The target is a glutathione S-transferase-like protein from Gonapodya prolifera.

Target sequence: MAPNLTLYFSVGSCSGASYLALKVAKIPFTAIRADTKTHKIVATGEDYYQINPKGAVPSLFIDGDLLTENAAILPYIADLAPEAKLAPAAGTPLRYKLHEALSEVGVDLHKLGFGALFNPALQGEARDAQVAKLHGYLKRFDTKLSKNKWLLGETLSVADFYAAVCFSWGAFLKISYDDYPNIVRYQKDFDAVPGIAEAKAEWLSGGPKA

Starting antibody Fv, numbered sequentially along each chain: VH: EVQLQQSGPELVKPGASVKMSCKASGYFSTSFYMHWVKQKPGQGLEWIGYISQYRGEIKYNEKFKGKATLTSDKSSSTAYMELSSLTSEDSAVYYCARLGHVSYWGQGTLVTVSA VL: DIVMTQSPATLSVTPGDRVSLSCRASQSIKIGLHWYRQKSHESPRLLIKYASQLDSGIPSRFSGSGSGSDFTLSINSVEPEDVGVYYCQNVSTDSATFGSGTKLEIK

Structure prediction before any mutation:
């Protein structure tokens, strides 16, 4: 029996990885937009802290049970639709390389690299230092991608959904990727995945039209 | 699955106080807002307030300020409500509930105020 | 604060009847409305969330509609097990305001 899924997401955030994965895997779900600056559900005005006490997106309800964090949600999505081939099977050695990649994306790229740059109070020398730190992480990922088409090698996985969303923040933050040709190639490869362009347009417009 | 187990019925005298409990079982039970709701016999549902231990936030319905006091114990996943200066108007079933996207309700605690 | 007004107060029906219960908010709550049924001596059970979404395990004879300030719960063929009191709840704010209830009875 297929689970009843509801994804709480926001436009432009890391929750896009889960949104895109659900769409590409063709898994039915209800999408509910939260505004993480006001902590309100857009369609209802409901306090988002009532939904997720951390106030963060994504939040995935699975038949009423709450699951949070892309690193947990993305493997769950992949396992619901194994025919979409978005993750190695549980219990195989390559599966745990997926978990390693998700952790590196979430910790290194997302939180340590990009995270502080979204705070408008971070300015001057402190901002310059954070940008330099981000470039260090970008270089490490670019080197990995010089040897592999995708983070796990030749096959796409849900780790790539997370990384691609994070890399898209570079343009928003005006971070040059001139020194990262493999990240640029990776972005083009991800955008060419069947279903991504349509799913991304829907996500960035605020979710499905009624 | 989240379950909410409330303390047993209370028979109390006017002017006394009573403290009831709501123990949540299941993952992240102390991280959610816990609502309290009053229902007098044969009457509707009246919201008392909520407590969120994770956020350190408490909100009361103005009608219940000074009557109800909400607290919680993170280590035992238990929320508490104390009712003070009891009168016959406080005789009711009191529910704890997680509300919002999902709905989980305790079984209710009957409070009877009798001289 | 937002006041939730339900009508009718009591509705007496025959099994198989199609019924509609009304809930009105004192100001717009968009789709921030839930519906509950409380059977005698039981805790309330969530039926419909966000005005129109059936909760898991709720029979398809139940449906919800409306947005803004006017909302309807419909039962397209009442069964004897549907006896109880139906409450609407505002979820558009952090205060969980309930309507006064509609009692559904079988003749």
């Amino acid at each position: 029996m297929a689970p009843n899924l509801t994804l709480y997401f926001s436009v432009g955030s890391c929750s896009g990885a889960s949104y895109l994965a659900l769409k590409v895997a063709k898994i039915p779900f209800t999408a509910i937009r939260a505004d993480t600056k006001t902590h309100k559900i857009v369609a209802t005005g409901e306090d988002y802290y009532q939904i997720n006490p951390k106030g963060a997106v994504p939040s995935l309800f699975i038949d009423g049970d709450l699951l949070t964090e892309n690193a947990a949600i993305l493997p769950y999505i992949a396992d619901l639709a194994p025919e979409a081939k978005l993750a190695p099977a549980a219990g195989t050695p390559l599966r745990y390389k997926l978990h390693e990649a998700l952790s590196e994306v979430g910790v290194d790229l997302h939180k340590l690299g990009f995270g502080a740059l979204f705070n408008p109070a971070l300015q001057g020398e402190a901002r310059d230092a954070q940008v330099a730190k981000l470039h260090g992480y970008l270089k490490r990922f670019d080197t990995k991608l010089s040897k592999n088409k995708w983070l796990l090698g030749e096959t796409l996985s849900v780790a790539d959904f997370y990384a691609a969303v994070c890399f898209s923040w570079g343009a928003f933050l005006k971070i040059s990727y001139d020194d990262y040709p493999n990240i640029v190639r990776y972005q083009k490869d991800f955008d060419a995945v069947p279903g991504i362009a349509e799913a991304k347009a829907e996500w960035l417009s605020g979710g499905p039209k009624a | 699955e989240v379950q909410l187990q409330q303390s047993g019925p209370e028979l109390v005298k006017p002017g006394a106080s009573v403290k009831m409990s709501c123990k949540a079982s299941g993952y992240f039970s102390t991280s959610f807002y816990m609502h309290w709701v009053k229902q007098k016999p044969g009457q509707g549902l009246e919201w008392i307030g909520y407590i969120s231990q994770y956020r350190g936030e408490i909100k009361y319905n103005e009608k219940f300020k000074g009557k109800a006091t909400l607290t919680s114990d993170k280590s035992s996943s238990t929320a508490y409500m104390e009712l003070s200066s009891l009168t016959s108007e406080d005789s009711a079933v009191y529910y704890c509930a997680r509300l919002g996207h999902v709905s989980y309700w305790g079984q209710g605690t009957l409070v009877t105020v009798s001289a | 604060d937002i006041v939730m007004t339900q009508s009718p107060a009591t509705l007496s029906v025959t099994p198989g009847d199609r019924v509609s219960l009304s809930c009105r908010a004192s100001q717009s709550i968009k789709i921030g409305l839930h519906w509950y049924r409380q059977k005698s001596h039981e805790s309330p059970r969530l039926l419909i969330k966000y005005a129109s979404q059936l909760d898991s395990g709720i029979p398809s004879r139940f449906s919800g509609s409306g947005s803004g300030s006017d909302f309807t719960l419909s039962i397209n063929s009442v069964e004897p097990e549907d006896v109880g009191v139906y409450y609407c709840q505002n979820v558009s704010t952090d205060s969980a305001t309930f309507g006064s209830g509609t009692k559904l009875e079988i003749k």

All structures and binding effects described here are predicted by computation, not measured in a laboratory.

## Variant 1

Heavy Val102Asn replaces a CDR-H3 valine that rests against target Phe61 and Gly64. It is predicted to be roughly binding-neutral. The asparagine leaves Phe61 but hydrogen-bonds to the Gly64 backbone, probably an even trade of a nonpolar contact for a polar one. The starting design remains the template, meaning the best design so far.

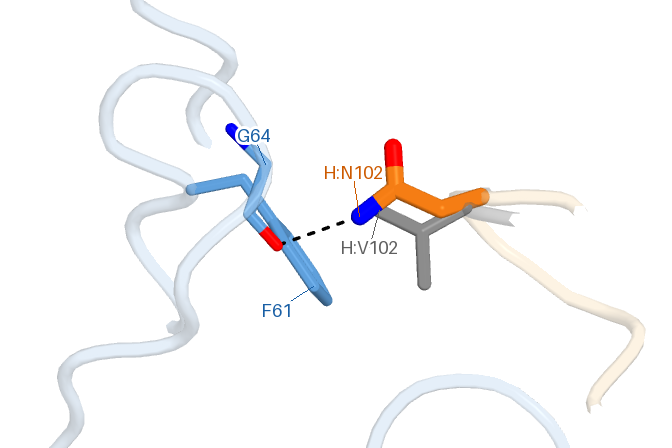
Heavy Val102Asn beside target Phe61 and Gly64, with the old side chain gray, the new one orange and target residues blue. These views use one predicted model apiece and draw its polar contacts as dashes; the text goes by what most predictions agree on, which may be fewer bonds.

## Variant 2

Heavy Tyr54Leu/His101Met/Tyr104Gly/light Lys30Phe alters four positions. Heavy Tyr54 lies against target Pro53 and Lys54, while heavy His101 covers target Thr6, Tyr8 and Phe61 and hydrogen-bonds to Tyr8. Heavy Tyr104 is peripheral, and light Lys30 bonds to the target Val42 backbone.

Predicted binding deteriorates sharply, and no reliable binding arrangement emerges. Losing two rings and two hydrogen bonds together may be too much. The template stays.

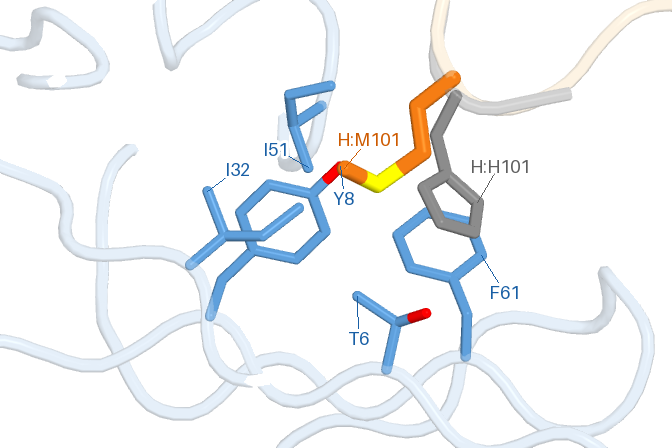
Heavy His101Met, overlaid on the earlier pose, near target Thr6, Tyr8 and Phe61.

## Variant 3

Heavy Tyr54Arg/His101Val/light Ile31His/Gly32His replaces the same two heavy rings. Light Ile31 contacts target Ala43 and Thr44, and light Gly32 grazes Thr44.

With these in place, the target is predicted to be engaged far worse, with no dependable pose. Valine cannot reproduce the hydrogen bond to target Tyr8, and two histidines may crowd the target loop, but neither cause is isolated. The variant is dropped.

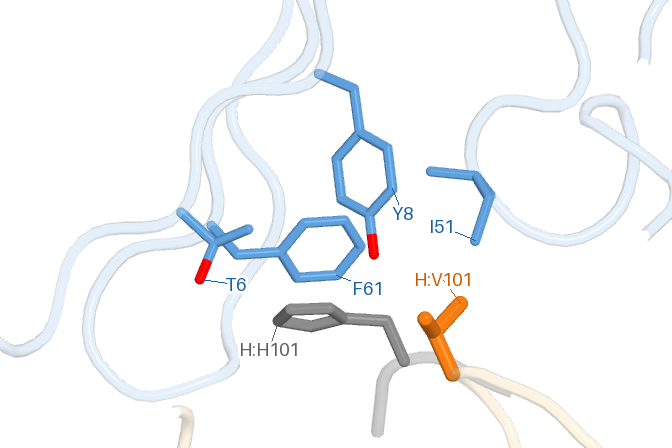
Heavy His101Val near target Thr6, Tyr8 and Phe61.

## Variant 4

Heavy Gly100His adds a side chain where CDR-H3 only brushes target Glu46. The prediction is that it helps binding. The histidine sits against target Glu46 and Gln50 and hydrogen-bonds to both, while light Tyr50 gains packing on Glu46. A ring that can donate and accept hydrogen bonds plausibly suits this polar gap. This becomes the template.

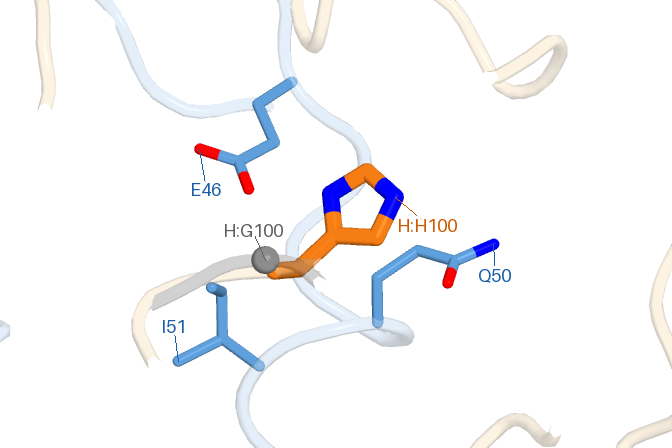
Heavy Gly100His with target Glu46, Gln50 and Ile51.

## Variant 5

Heavy Tyr33Arg replaces a CDR-H1 ring lying against the target's helical Tyr49 and Gln50. Modelled binding falls far below the template's, and the antibody finds no convincing placement. In these surroundings, a long cation apparently cannot stand in for the ring, though no contacts are available to show why. The template is unchanged.

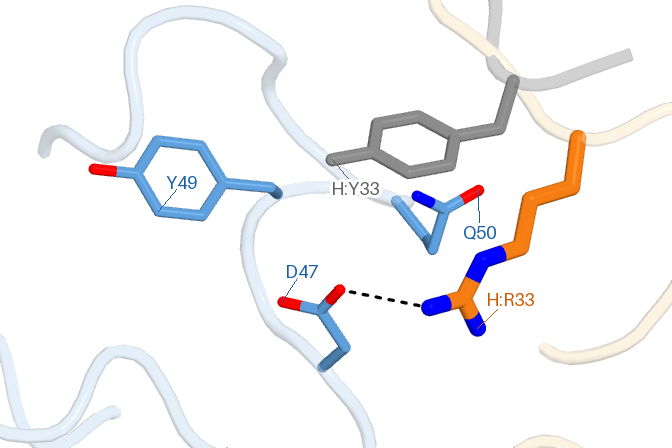
Heavy Tyr33Arg near target Asp47, Tyr49 and Gln50.

## Variant 6

Heavy Phe28Leu/Tyr50His/light Ile29Arg/Asp94Tyr changes three residues that only skim target Leu66, Gln50 and Thr44, respectively, plus an aspartate close to the like charge of target Asp47.

The variant is expected to engage the target much worse. Light Tyr94 meets target Glu46 and bonds to the Asp47 backbone, but the pose shifts. Heavy Tyr33 gains bonds to target Gln50 yet leaves Tyr49, heavy His35 loses its bond to Gln50, and heavy Tyr54 leaves target Lys54. The disruption probably outweighs the relief of repulsion, and nothing is kept.

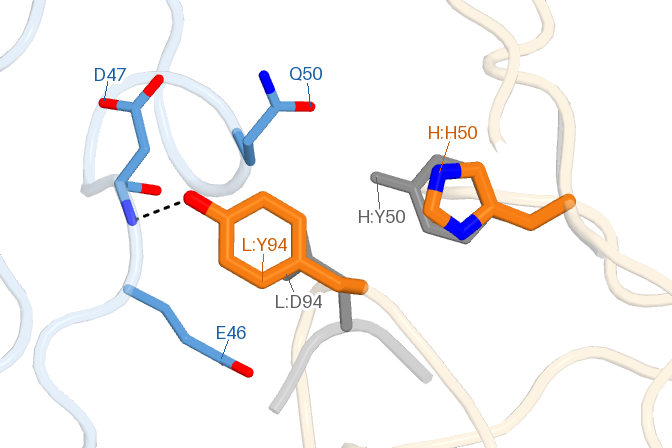
Light Asp94Tyr and heavy Tyr50His near target Glu46, Asp47 and Gln50, with the old binder overlaid on the new pose.

## Variant 7

Heavy Arg55Leu shortens a CDR-H2 side chain that leans on target Tyr49. It is predicted to hurt binding badly. Leucine contacts target Pro53 instead, while heavy Val102 loses target Phe61 and light Tyr50 loses its bond to target Tyr8. Arginine's reach and its affinity for aromatic rings may steady the whole modelled interface, so the template retains it.

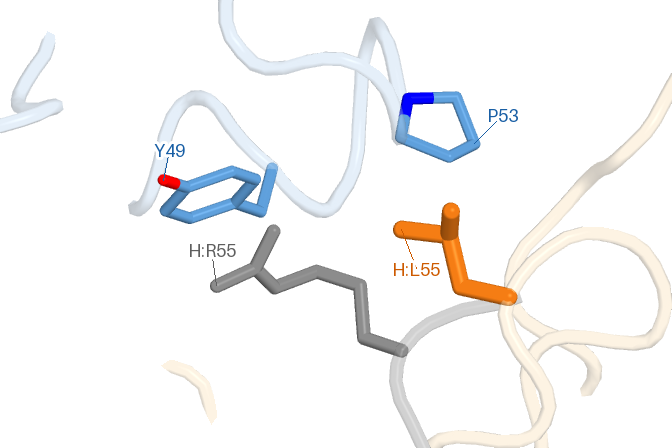
Heavy Arg55Leu beside target Tyr49 and Pro53.

## Variant 8

Heavy Tyr54Trp enlarges the ring resting on target Pro53 and Lys54. Computed binding holds about steady. Tryptophan touches the same two residues, suggesting that either flat ring can cover the proline and the lysine's hydrocarbon stem. The template keeps tyrosine.

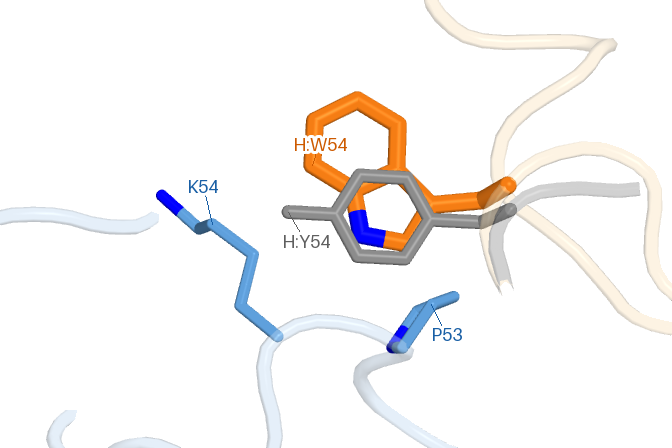
Heavy Tyr54Trp against target Pro53 and Lys54.

## Variant 9

Heavy His35Thr/His100Lys/Val102Lys/light Lys30Val removes both histidines that bond to target Gln50, the valine on target Phe61 and the lysine bonded to the target Val42 backbone.

With this set in place, predicted engagement is far weaker, and no trustworthy pose forms. Acidic target residues lie nearby, but added positive charge apparently cannot make up for so many lost contacts. The template stays.

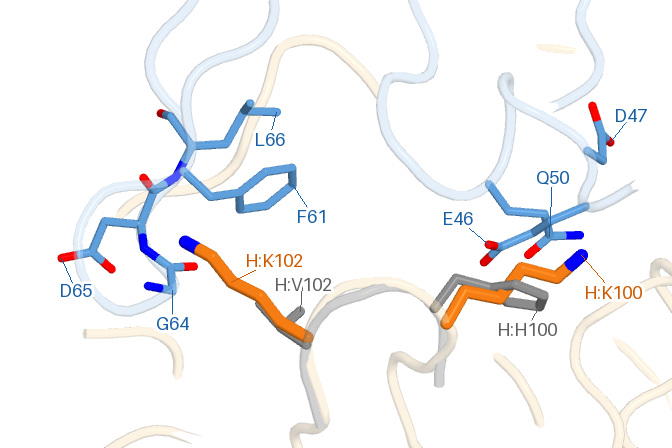
Heavy His100Lys and Val102Lys, overlaid on the earlier pose, near target Glu46, Gln50, Phe61 and Gly64.

## Variant 10

Heavy Leu99Phe/Val102Asn pairs a change at a residue with no stable target contact with the earlier replacement of the valine on target Phe61 and Gly64. Together they are predicted to help binding.

The contacts do not explain the gain. Heavy Phe99 has no stable contact either, heavy Asn102 only grazes target Gly64, light Tyr50 loses its bond to target Tyr8, and light Val91 loses packing on target Glu46. Phenylalanine might support the loop from within, but it is not tested alone. Both substitutions enter the template.

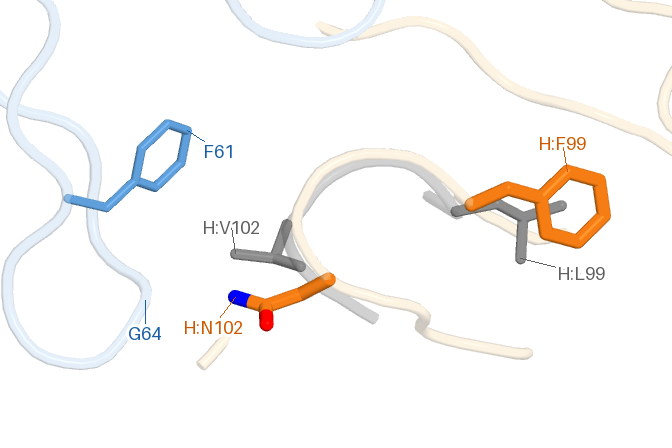
Heavy Val102Asn and Leu99Phe, with target Phe61 and Gly64.

## Variant 11

Heavy Tyr33Arg/His100Gly/Ser103Ile/light Ile31Thr replaces the ring on target Tyr49 and Gln50, the histidine bonded to target Glu46, a serine with no lasting target contact and the isoleucine on target Ala43 and Thr44. Predicted binding improves over the template.

Heavy Arg33 forms a salt bridge with target Asp47 while still lying against Tyr49 and Gln50. Light Thr31 hydrogen-bonds to the target Ala43 backbone, heavy Asn102 bonds to the target Gly64 backbone, and heavy Phe32 regains target Leu66. Heavy Gly100 makes only faint contact, and heavy Ile103 none that lasts.

The same arginine fares badly in variant 5, so context matters. Removing heavy His100 may give it room near target Gln50, although other residues differ too. All four substitutions are carried forward.

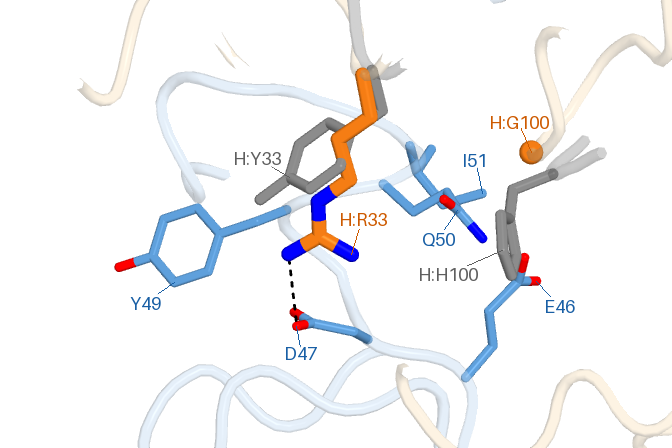
Heavy Tyr33Arg and His100Gly with target Glu46, Asp47, Tyr49 and Gln50.

## Variant 12

Heavy Tyr54Asn/His101Phe/light Thr31Tyr/Gly32Ser alters the ring on target Pro53, the histidine bonded to target Tyr8, the threonine bonded to target Ala43 and the glycine skimming target Thr44.

The target is predicted to be engaged far less well, without a credible pose. Phenylalanine keeps a ring but cannot supply histidine's hydrogen bond, one of several possible causes. The template stands.

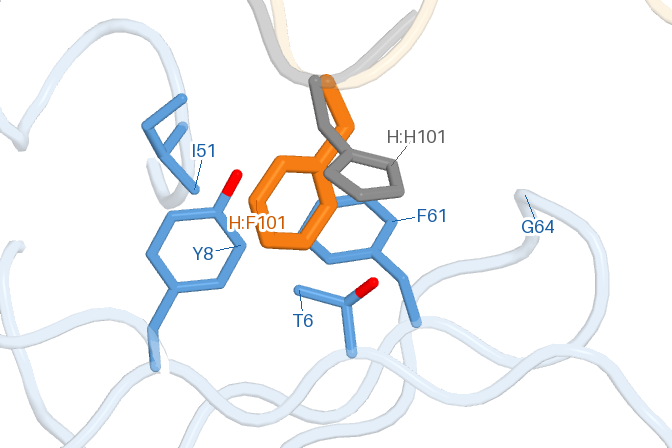
Heavy His101Phe, overlaid on the earlier pose, near target Thr6, Tyr8 and Phe61.

## Variant 13

Heavy Arg33Asp reverses the charge of the residue paired with target Asp47 and lying on Tyr49 and Gln50. It is expected to hurt binding. Aspartate bonds to Gln50 but gives up the salt bridge and Tyr49. Light Ser92 gains a backbone bond to target Lys40, while light Thr31 loses one to target Ala43. On this template, length and positive charge appear to suit the site, and arginine stays.

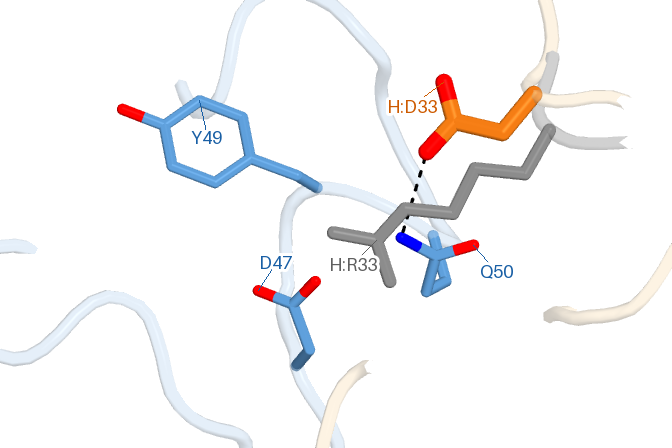
Heavy Arg33Asp near target Asp47, Tyr49 and Gln50.

## Variant 14

Heavy Arg55Gln/Gly100Tyr/light Val91Ile/Asp94Ser replaces an arginine that now contacts target Tyr49 and Pro53 and bonds to the Pro53 backbone. The glycine and valine scarcely reach target Glu46, and the aspartate faces target Asp47.

Modelled binding deteriorates greatly. Heavy Tyr100 and light Ile91 settle against target Glu46, and light Ile91 and Ser94 form backbone bonds with target Asp47. However, heavy Gln55 loses steady contact, heavy Phe32 leaves target Pro53 and Leu66, and heavy Asn102 releases target Gly64. Gains at the acidic loop seem to cost more elsewhere, so none is kept.

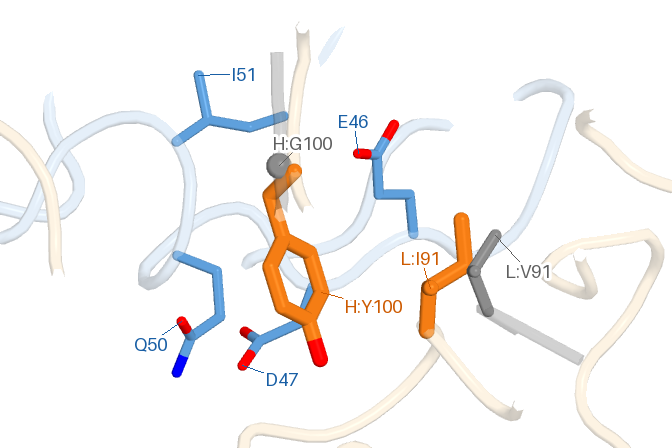
Heavy Gly100Tyr and light Val91Ile near target Glu46, Asp47 and Gln50.

## Variant 15

Heavy Phe99Lys/light Tyr50Glu/Ser92Gly/Asp94Gly changes a phenylalanine grazing target Gln50, a tyrosine covering target Thr44 and bonded to Glu46, a serine bonded to the Thr44 backbone and the aspartate near target Asp47.

Predicted engagement is much poorer than the template's. Heavy Lys99 reaches target Gln50, but light Glu50 puts a negative charge beside target Glu46, and the glycines contribute little. Heavy Arg33 also leaves target Tyr49, and light Lys30 loses its bond to target Val42. New repulsion and lost hydrogen bonds probably both matter. The variant is set aside.

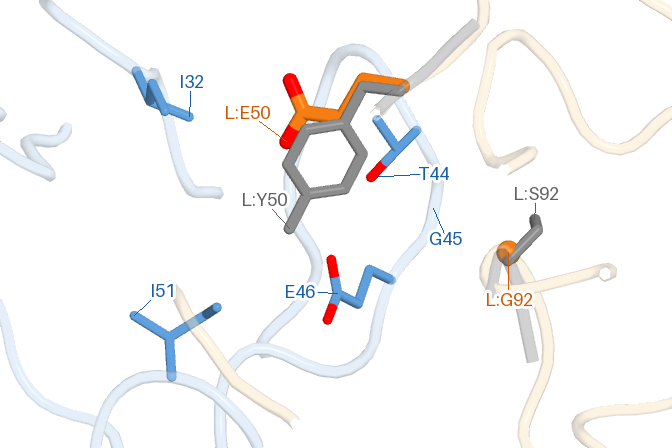
Light Tyr50Glu and Ser92Gly beside target Thr44, Gly45 and Glu46.

## Variant 16

Heavy Arg33Asn/Arg55Asp/Gly100Arg/light Tyr50Val removes both arginines on target Tyr49 and the tyrosine bonded to target Glu46, and enlarges the glycine near target Gln50. The combination is predicted to hurt binding severely, leaving no well-defined pose. One new arginine presumably cannot replace three established contact residues. The template is retained.

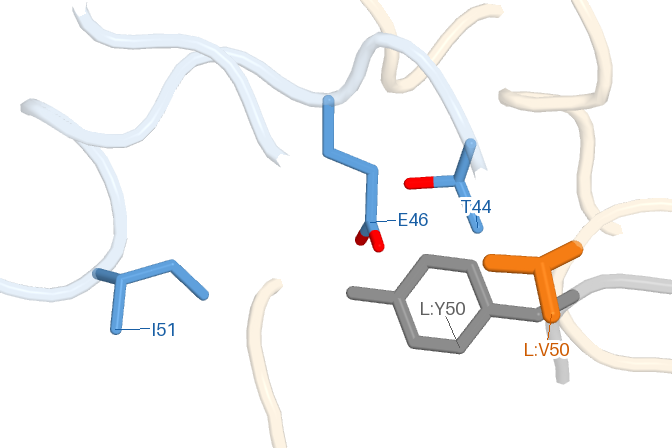
Light Tyr50Val near target Thr44, Glu46 and Ile51.

## The best design and what the target favors

Variant 11 is the best overall, predicted to bind far better than the start. It carries heavy Tyr33Arg/Leu99Phe/Val102Asn/Ser103Ile/light Ile31Thr, with heavy position 100 back at glycine.

Final sequence: VH: EVQLQQSGPELVKPGASVKMSCKASGYFSTSFRMHWVKQKPGQGLEWIGYISQYRGEIKYNEKFKGKATLTSDKSSSTAYMELSSLTSEDSAVYYCARFGHNIYWGQGTLVTVSA VL: DIVMTQSPATLSVTPGDRVSLSCRASQSIKTGLHWYRQKSHESPRLLIKYASQLDSGIPSRFSGSGSGSDFTLSINSVEPEDVGVYYCQNVSTDSATFGSGTKLEIK

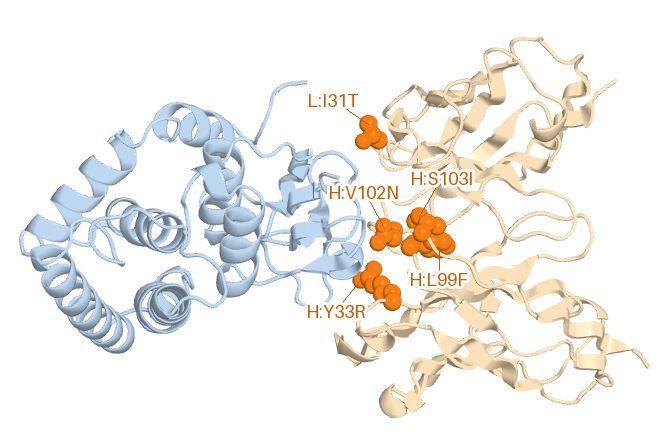
The final complex, with the target pale blue, the binder pale orange and side chains that differ from the start as orange spheres.

Around the target's Asp47-to-Lys54 stretch, the predictions favor long cations and flat rings. Heavy Arg55 reaches target Tyr49 and Pro53, heavy Phe32 and either tyrosine or tryptophan at heavy 54 cover Pro53, and heavy His35 bonds to target Gln50. Heavy position 33 is context-dependent: arginine pairs with target Asp47 in a design with heavy Gly100, whereas heavy His100 helps alongside heavy Tyr33.

At the target's strands, the favored designs keep heavy His101, which combines packing with a hydrogen bond to target Tyr8, although it is never changed alone. Heavy 102 accepts valine or asparagine. Along the target's Val42-to-Glu46 loop, they use hydrogen-bonding residues, namely light Lys30, Thr31, Tyr50 and Ser92, mostly directed at the backbone.

The predictions argue against shortening heavy Arg55, placing acids at heavy 33 or light 50, and replacing several established contacts at once. Light Asp94 remains near a like charge, but its replacements come only in combinations that fare far worse, so the value of changing it is unresolved.